The site on SsrA-binding protein posed a problem of mixed chemistry: a binder had to cover aromatic and aliphatic side chains on the target's strands while accommodating the charged and polar groups around them. The starting point was a helical minibinder of 63 residues. All structures and effects described here came from computation, and none was checked by experiment.

Target sequence: MATPRPADGFKLISENRRASMRYTVDEVIEVGIVLTGAEVKSLRAGKMELGDTYAMVLNGQLTLINAYIAPYKYATGPKVEEKRARRLLAHRAEIDRIDGKVSQKGLTLIALRAYFKDSKVKIELGLAHAKDGADRRQEIKRREGDREARAAIKRRMH

Starting binder sequence: MREEIERLFAELRRLAGSPHARRIVEGLEDFYRRLAERGEIDEAAARQFIRFLRRMIRQFEAQ

Predicted structure:
Amino acid sequence: MATPRPADGFKLISENRRASMRYTVDEVIEVGIVLTGAEVKSLRAGKMELGDTYAMVLNGQLTLINAYIAPYKYATGPKVEEKRARRLLAHRAEIDRIDGKVSQKGLTLIALRAYFKDSKVKIELGLAHAKDGADRRQEIKRREGDREARAAIKRRMH
Amino acid sequence: MREEIERLFAELRRLAGSPHARRIVEGLEDFYRRLAERGEIDEAAARQFIRFLRRMIRQFEAQ
Repeated sequence: MATPRPADGFKLISENRRASMRYTVDEVIEVGIVLTGAEVKSLRAGKMELGDTYAMVLNGQLTLINAYIAPYKYATGPKVEEKRARRLLAHRAEIDRIDGKVSQKGLTLIALRAYFKDSKVKIELGLAHAKDGADRRQEIKRREGDREARAAIKRRMH
Repeated sequence: MREEIERLFAELRRLAGSPHARRIVEGLEDFYRRLAERGEIDEAAARQFIRFLRRMIRQFEAQ
């Protein structure tokens, strides 16, 4: 017996493995995604790439850009473009909250993971700061401070 | 607003120094072009797009 029941299932499709080197993630949220039937079938084979993804809110709609989904070779009908923009699904209040943070704090929205959850495809979005020289210096100082504080506590407990 | 958006994309293309950055700009250009082709860029959407592109330019300049 290889698979759980669909209602209990979680199955990772893809992970944005370089995100931690490019971004500092402040918050994650789970959203749905609007896909064609052919795209869903392609994702069951795990053929999705998230490394250059970007999301934005435009006129109250949350859209994922640059997510690659390989073509499903048995698809009938019009060809589905591999990197087409895709609508993401979240409650209005959550979209408004995200839009506010992006606008006020200059956050970047990136896709961190894609997975099946209860037979539906979900995207884990990260609300993140892009790393630059100044931001990297501040992050290095913060992480060094945290590490030193933890190390000091550990030494005292010995 | 179209002229300003096109100018901002040109600046982003100039600033994109890595393959990753170039792919992001290309995806945003394609998204904008398709919305424009469908007549889906109203004045509010265009202003939001301009703000987004200006923020991205600042991020690229900081690299």

Engineered into the starting sequence, H20N/R23T/L35A was predicted to loosen binding greatly. In helix 2, binder H20 had hydrogen-bonded to target R22 and D52, and binder R23 had formed a salt bridge with D52. The shorter, neutral replacements lost these interactions, and A35 gave up a marginal contact with target L58. The pose shifted, plausibly because the polar anchor was gone, although the mutations were not separated.

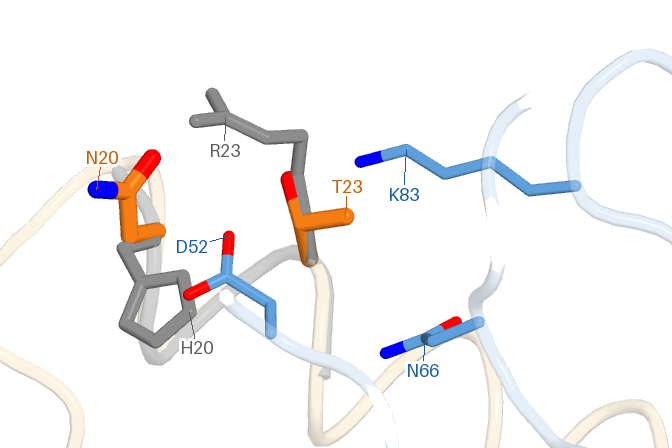
H20N and R23T near target D52, N66 and K83, with the old binder laid onto the new pose; old side chains are gray, new ones orange and target residues blue. Dashes in these pictures mark polar contacts in a single prediction; the text goes by what most predictions agree on, which may be fewer bonds.

With Q59M, the modelled binder was about as tight as the parent sequence, which was retained. This helix 3 position exchanged a hydrogen bond to target T108 for packing against target Y54 and A130, apparently an even trade.

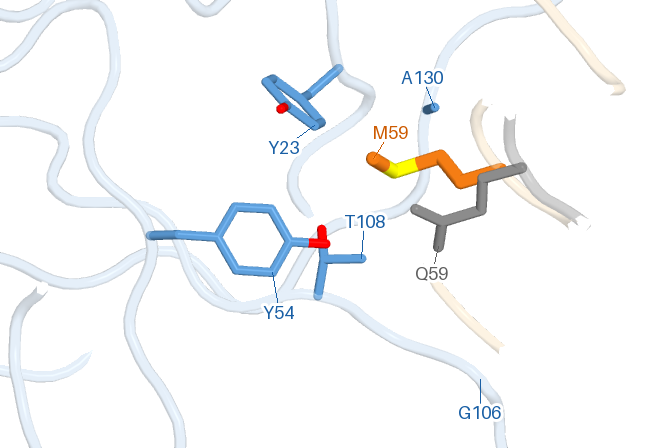
Q59M with target Y23, Y54, G106, T108 and A130.

The predicted outcome of D30R/A45M/F49V was an improvement, and this design became the parent sequence. Binder R30 hydrogen-bonded to target N66, where the shorter aspartate had made no lasting contact. M45 settled against target L58 and N59, which alanine had only grazed, while V49 kept L58 but lost target M56. The added reach at binder positions 30 and 45 may have outweighed that loss.

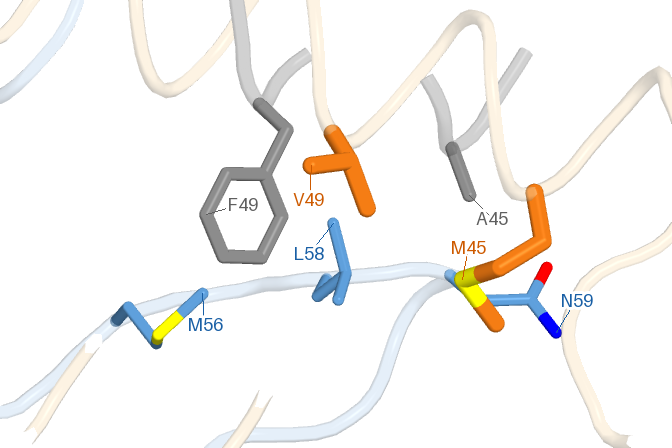
A45M and F49V with target M56, L58 and N59.

I24K/G27Q/M56W sharply weakened predicted affinity and was discarded. Binder I24 and M56 had both rested on target Y54, and binder G27 lay close to target I65 and N66. No reliable complex emerged, so burial of a charge and crowding by larger side chains remained only possible explanations.

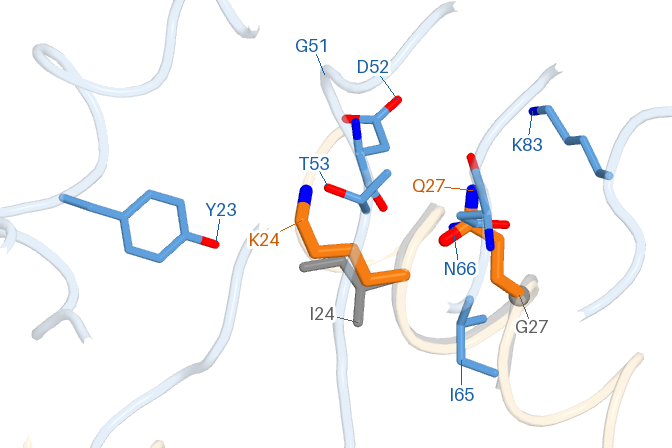
I24K and G27Q laid onto the earlier design's pose, near target Y23, G51, D52, T53, I65, N66 and K83.

Introduced alone, I24M tightened modelled binding and was carried forward. Methionine kept the packing on target Y54 and added a backbone hydrogen bond to it, while binder Q59 regained a bond to target T108. A flexible, unbranched side chain may have let helix 2 sit more comfortably against the tyrosine.

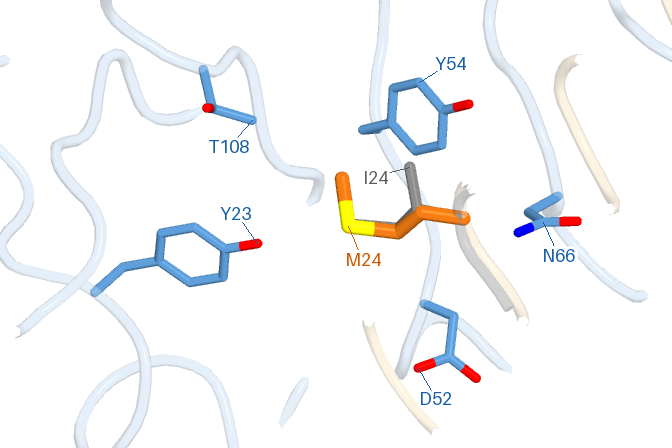
I24M with target Y23, D52, Y54, N66 and T108.

The R34S design was expected to bind about as tightly as the parent sequence and was not adopted. Serine lost the salt bridge from helix 2 to target E81. That ion pair evidently contributed little, as is common when charges can be solvated by water instead.

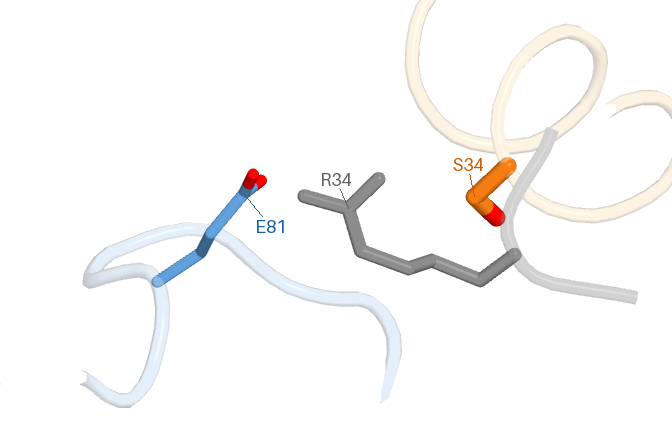
R34S with target E81.

For G27L, the computed outcome was a large loss. Binder G27 had lightly brushed target Y54, I65 and N66, and with leucine there the binder could not be placed with confidence. Glycine probably allowed a close approach of helix 2 that left no room for a bulky side chain.

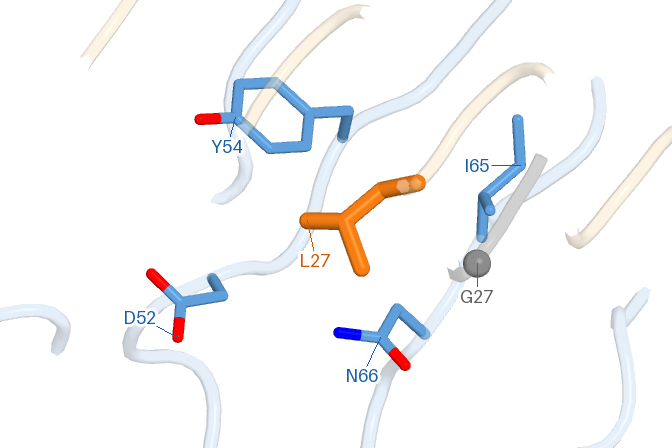
G27L with target D52, Y54, I65 and N66.

M24Y lowered predicted affinity steeply. The methionine's packing and backbone bond to target Y54 gave way to an uncertain binding mode. Since isoleucine and methionine had both fitted, the rigid, hydroxyl-bearing ring was probably too large or too polar for the space.

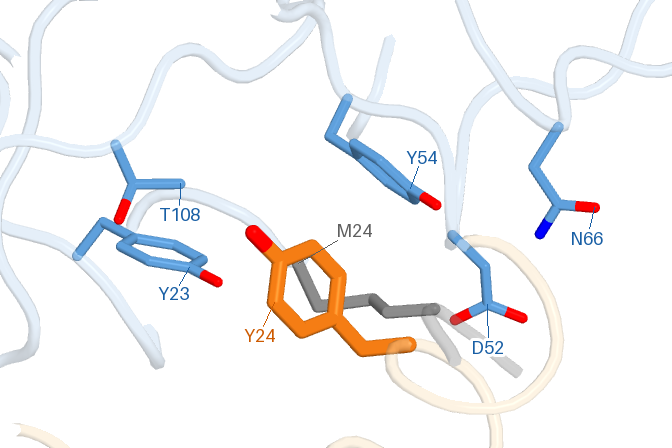
M24Y with target Y23, D52, Y54, N66 and T108.

Built into the parent sequence, F31P/R34T/Q59M was predicted to loosen binding severely, and no dependable pose was found. Binder F31 had covered a hydrophobic patch of target M56, L58, T63, I65 and A85. Proline removed that ring and would be expected to distort helix 2. It was the likeliest cause, because losing the R34 salt bridge and making Q59M had each been tolerated earlier.

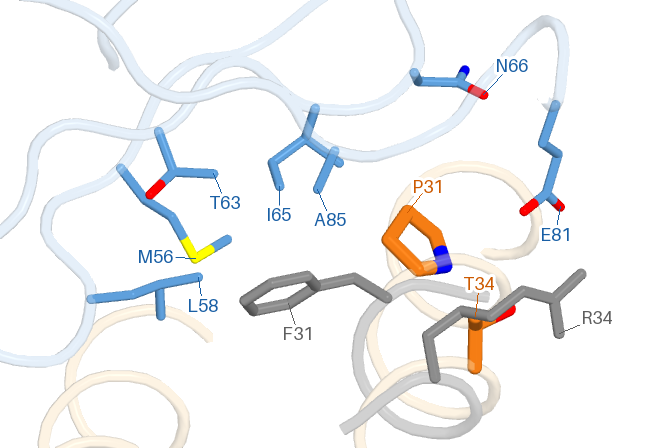
F31P and R34T with target M56, L58, T63, I65, N66, E81 and A85.

Q48E/V49F/R51A gave a tighter binder in the model and became the parent sequence. In helix 3, Q48 and V49 had made only glancing contact with the target. E48 packed on target L58 and hydrogen-bonded to the backbone of target N59, and the restored F49 also packed on L58. Binder position 51 had no steady contact before or after. Fuller coverage of the leucine was a plausible reason for the gain, though no single mutation could be credited.

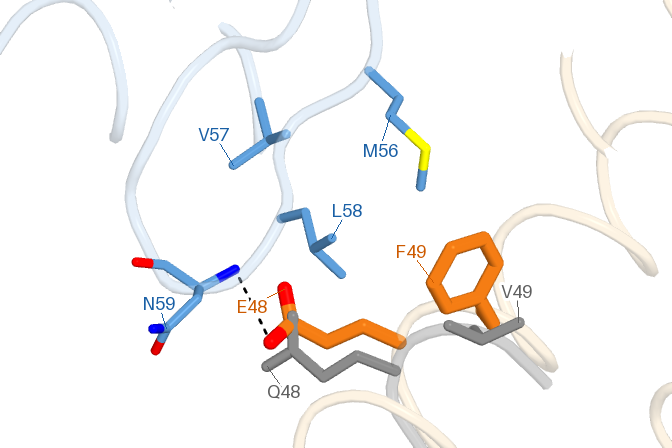
Q48E and V49F with target M56, V57, L58 and N59.

The predicted outcome of D42T/A44K/F52Q was essentially no change, and the parent sequence stayed. Binder T42, in a loop, remained away from the target, and K44 only skimmed target N59 and G60. Q52 kept the phenylalanine's contact with target M56 but lost target Y54. A new backbone bond from binder L28 to Y54 may have offset this.

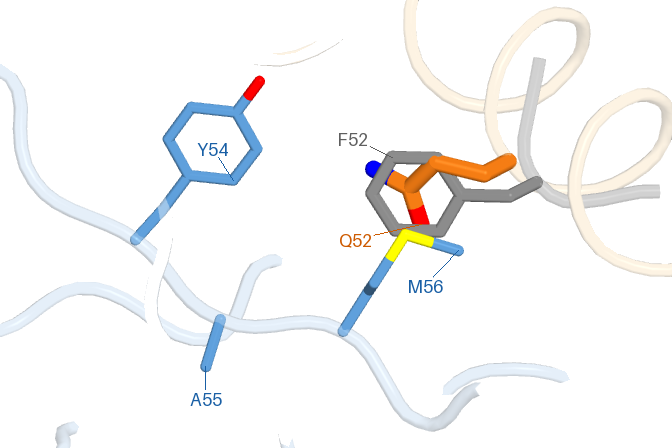
F52Q with target Y54, A55 and M56.

F49Y/F52L/Q59N greatly weakened computed affinity. Binder Y49 still lay on target L58, while L52 left target Y54 and packed on target M56 and L58. The shorter amide at binder position 59 kept a bond to the backbone of target G106 but no longer reached T108. Those losses may have added up, but the contacts did not fully account for so large a drop.

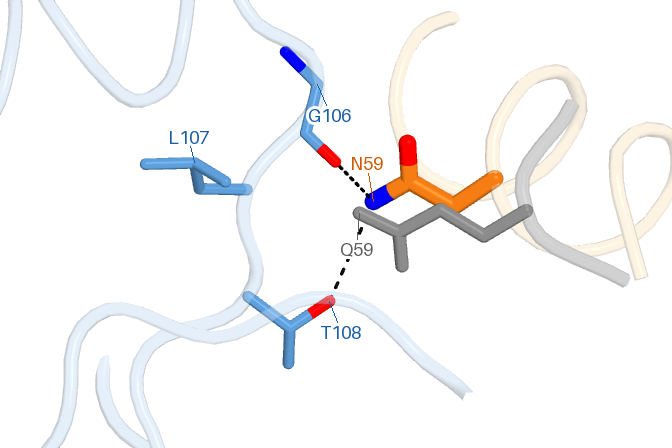
Q59N with target G106, L107 and T108.

Engineered into this later parent sequence, Q59M again preserved predicted binding and was not kept. Hydrogen bonds to target T108 and the G106 backbone were replaced by packing on target A130. A long side chain seemed able to serve here through either polar or nonpolar contact.

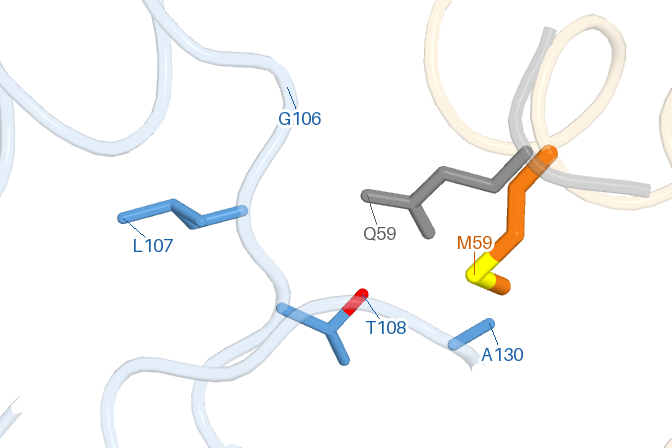
Q59M with target G106, L107, T108 and A130.

The R34H/M45L/Q63N design was modelled as about as tight a binder as the parent sequence, which remained in place. H34 lacked the salt bridge to target E81, consistent with that pair mattering little. L45 took over methionine's hydrophobic contact with target L58, and the binder's terminal residue stayed in faint contact near target A130 and D132.

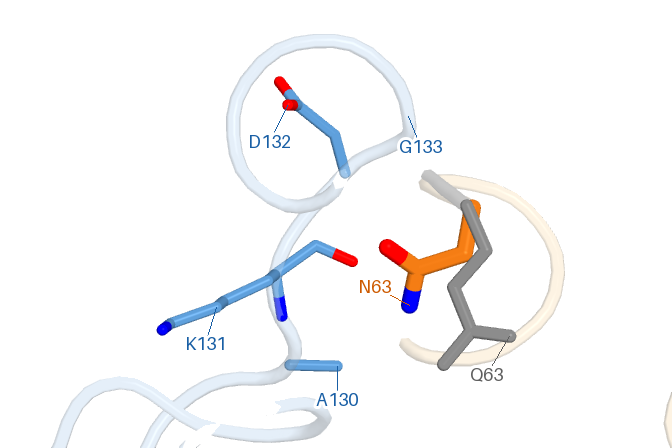
Q63N with target A130, K131, D132 and G133.

For F52Q alone, the predicted outcome was a loss. Glutamine again touched target M56 but not Y54, suggesting that a polar amide replaced the aromatic ring poorly on this nonpolar surface. The accompanying D42T/A44K mutations had apparently masked that cost earlier.

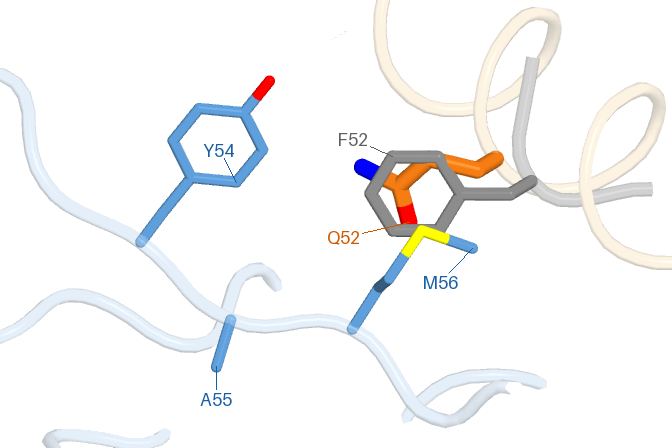
F52Q with target Y54, A55 and M56.

R23E/F31L/F49M left expected affinity roughly as it was and was not carried forward. Binder E23 kept its backbone bond to target N66 and swapped a salt bridge with target D52 for one with target K83. It also put a like charge beside D52, whereas arginine had put one beside target R22. L31 covered only the I65 and A85 portion of the target patch, and M49 stayed on target L58. Gains and losses may have cancelled.

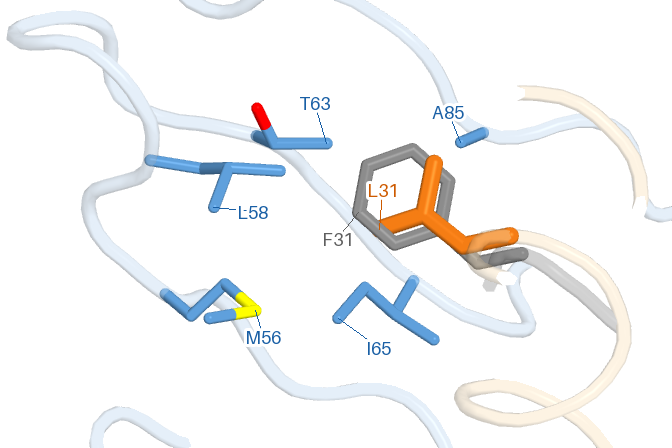
F31L with target M56, L58, T63, I65 and A85.

Placed in the parent sequence, E48F/F49I/R55E loosened predicted binding drastically, leaving no trustworthy pose. Binder E48 and F49 had packed on target L58, with E48 also bonding to the target N59 backbone, and binder R55 had rested on target S103. Phenylalanine could not supply that side-chain hydrogen bond, but its bulk, the branched isoleucine or the charge reversal could also have been responsible.

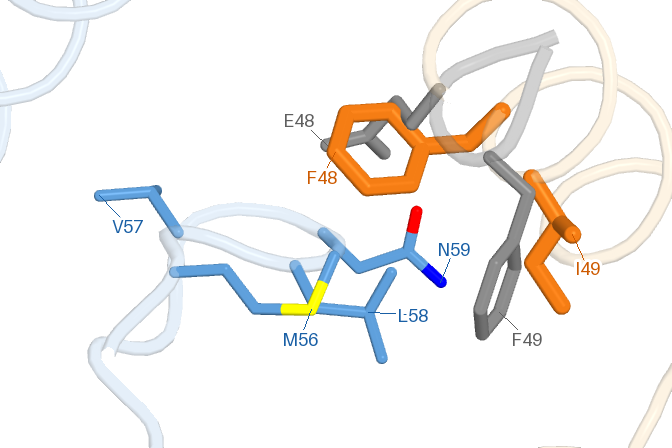
E48F and F49I with target M56, V57, L58 and N59.

F31I/E48A/Q63L produced a much looser binder in the model. Binder I31 retained only target I65 and A85, A48 lost both the packing on target L58 and the bond to target N59, and L63 remained peripheral. Leucine had made similarly reduced contacts at position 31 in a tolerated design, so suspicion fell on E48A or on isoleucine's branching, which suits helices less well.

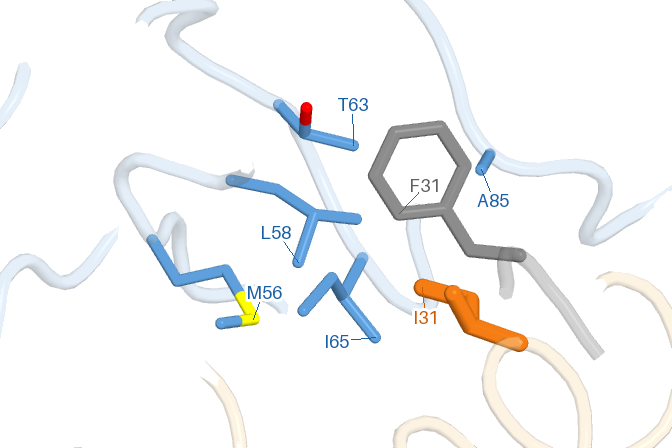
F31I with target M56, L58, T63, I65 and A85.

The best design overall carried I24M/D30R/A45M/Q48E/R51A, with position 49 returned to phenylalanine. It was predicted to bind far better than the starting sequence, through a confidently modelled interface.

Final binder sequence: MREEIERLFAELRRLAGSPHARRMVEGLERFYRRLAERGEIDEAMAREFIAFLRRMIRQFEAQ

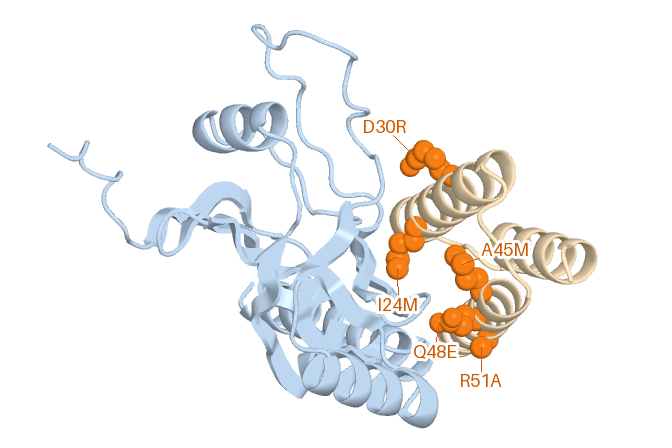
The whole final complex, with the target pale blue, the binder pale orange and side chains that differ from the start shown as orange spheres.

The predictions favored a binder that covered target Y54, M56, L58 and I65 with well-fitted hydrophobic side chains. Methionine at binder position 24, glycine at 27 and phenylalanine at 52 had the clearest support, each from single mutations. Phenylalanine at 31 covered the broadest patch, although leucine was tolerated in combination. Target L58 accepted methionine or leucine at binder position 45 and phenylalanine or methionine at 49.

Around that core, the favored design placed H20 and R23 against target D52, R30 against target N66, and E48 against the target N59 backbone, though none of these was tested alone. Binder position 59 accepted glutamine or methionine, and the R34 salt bridge was dispensable. The predictions argued against bulk at binder position 27, tyrosine at 24 and a lone change to glutamine at 52. Less directly, they also disfavored proline at 31, shortening H20 and R23 together, and replacing E48 with a nonpolar residue.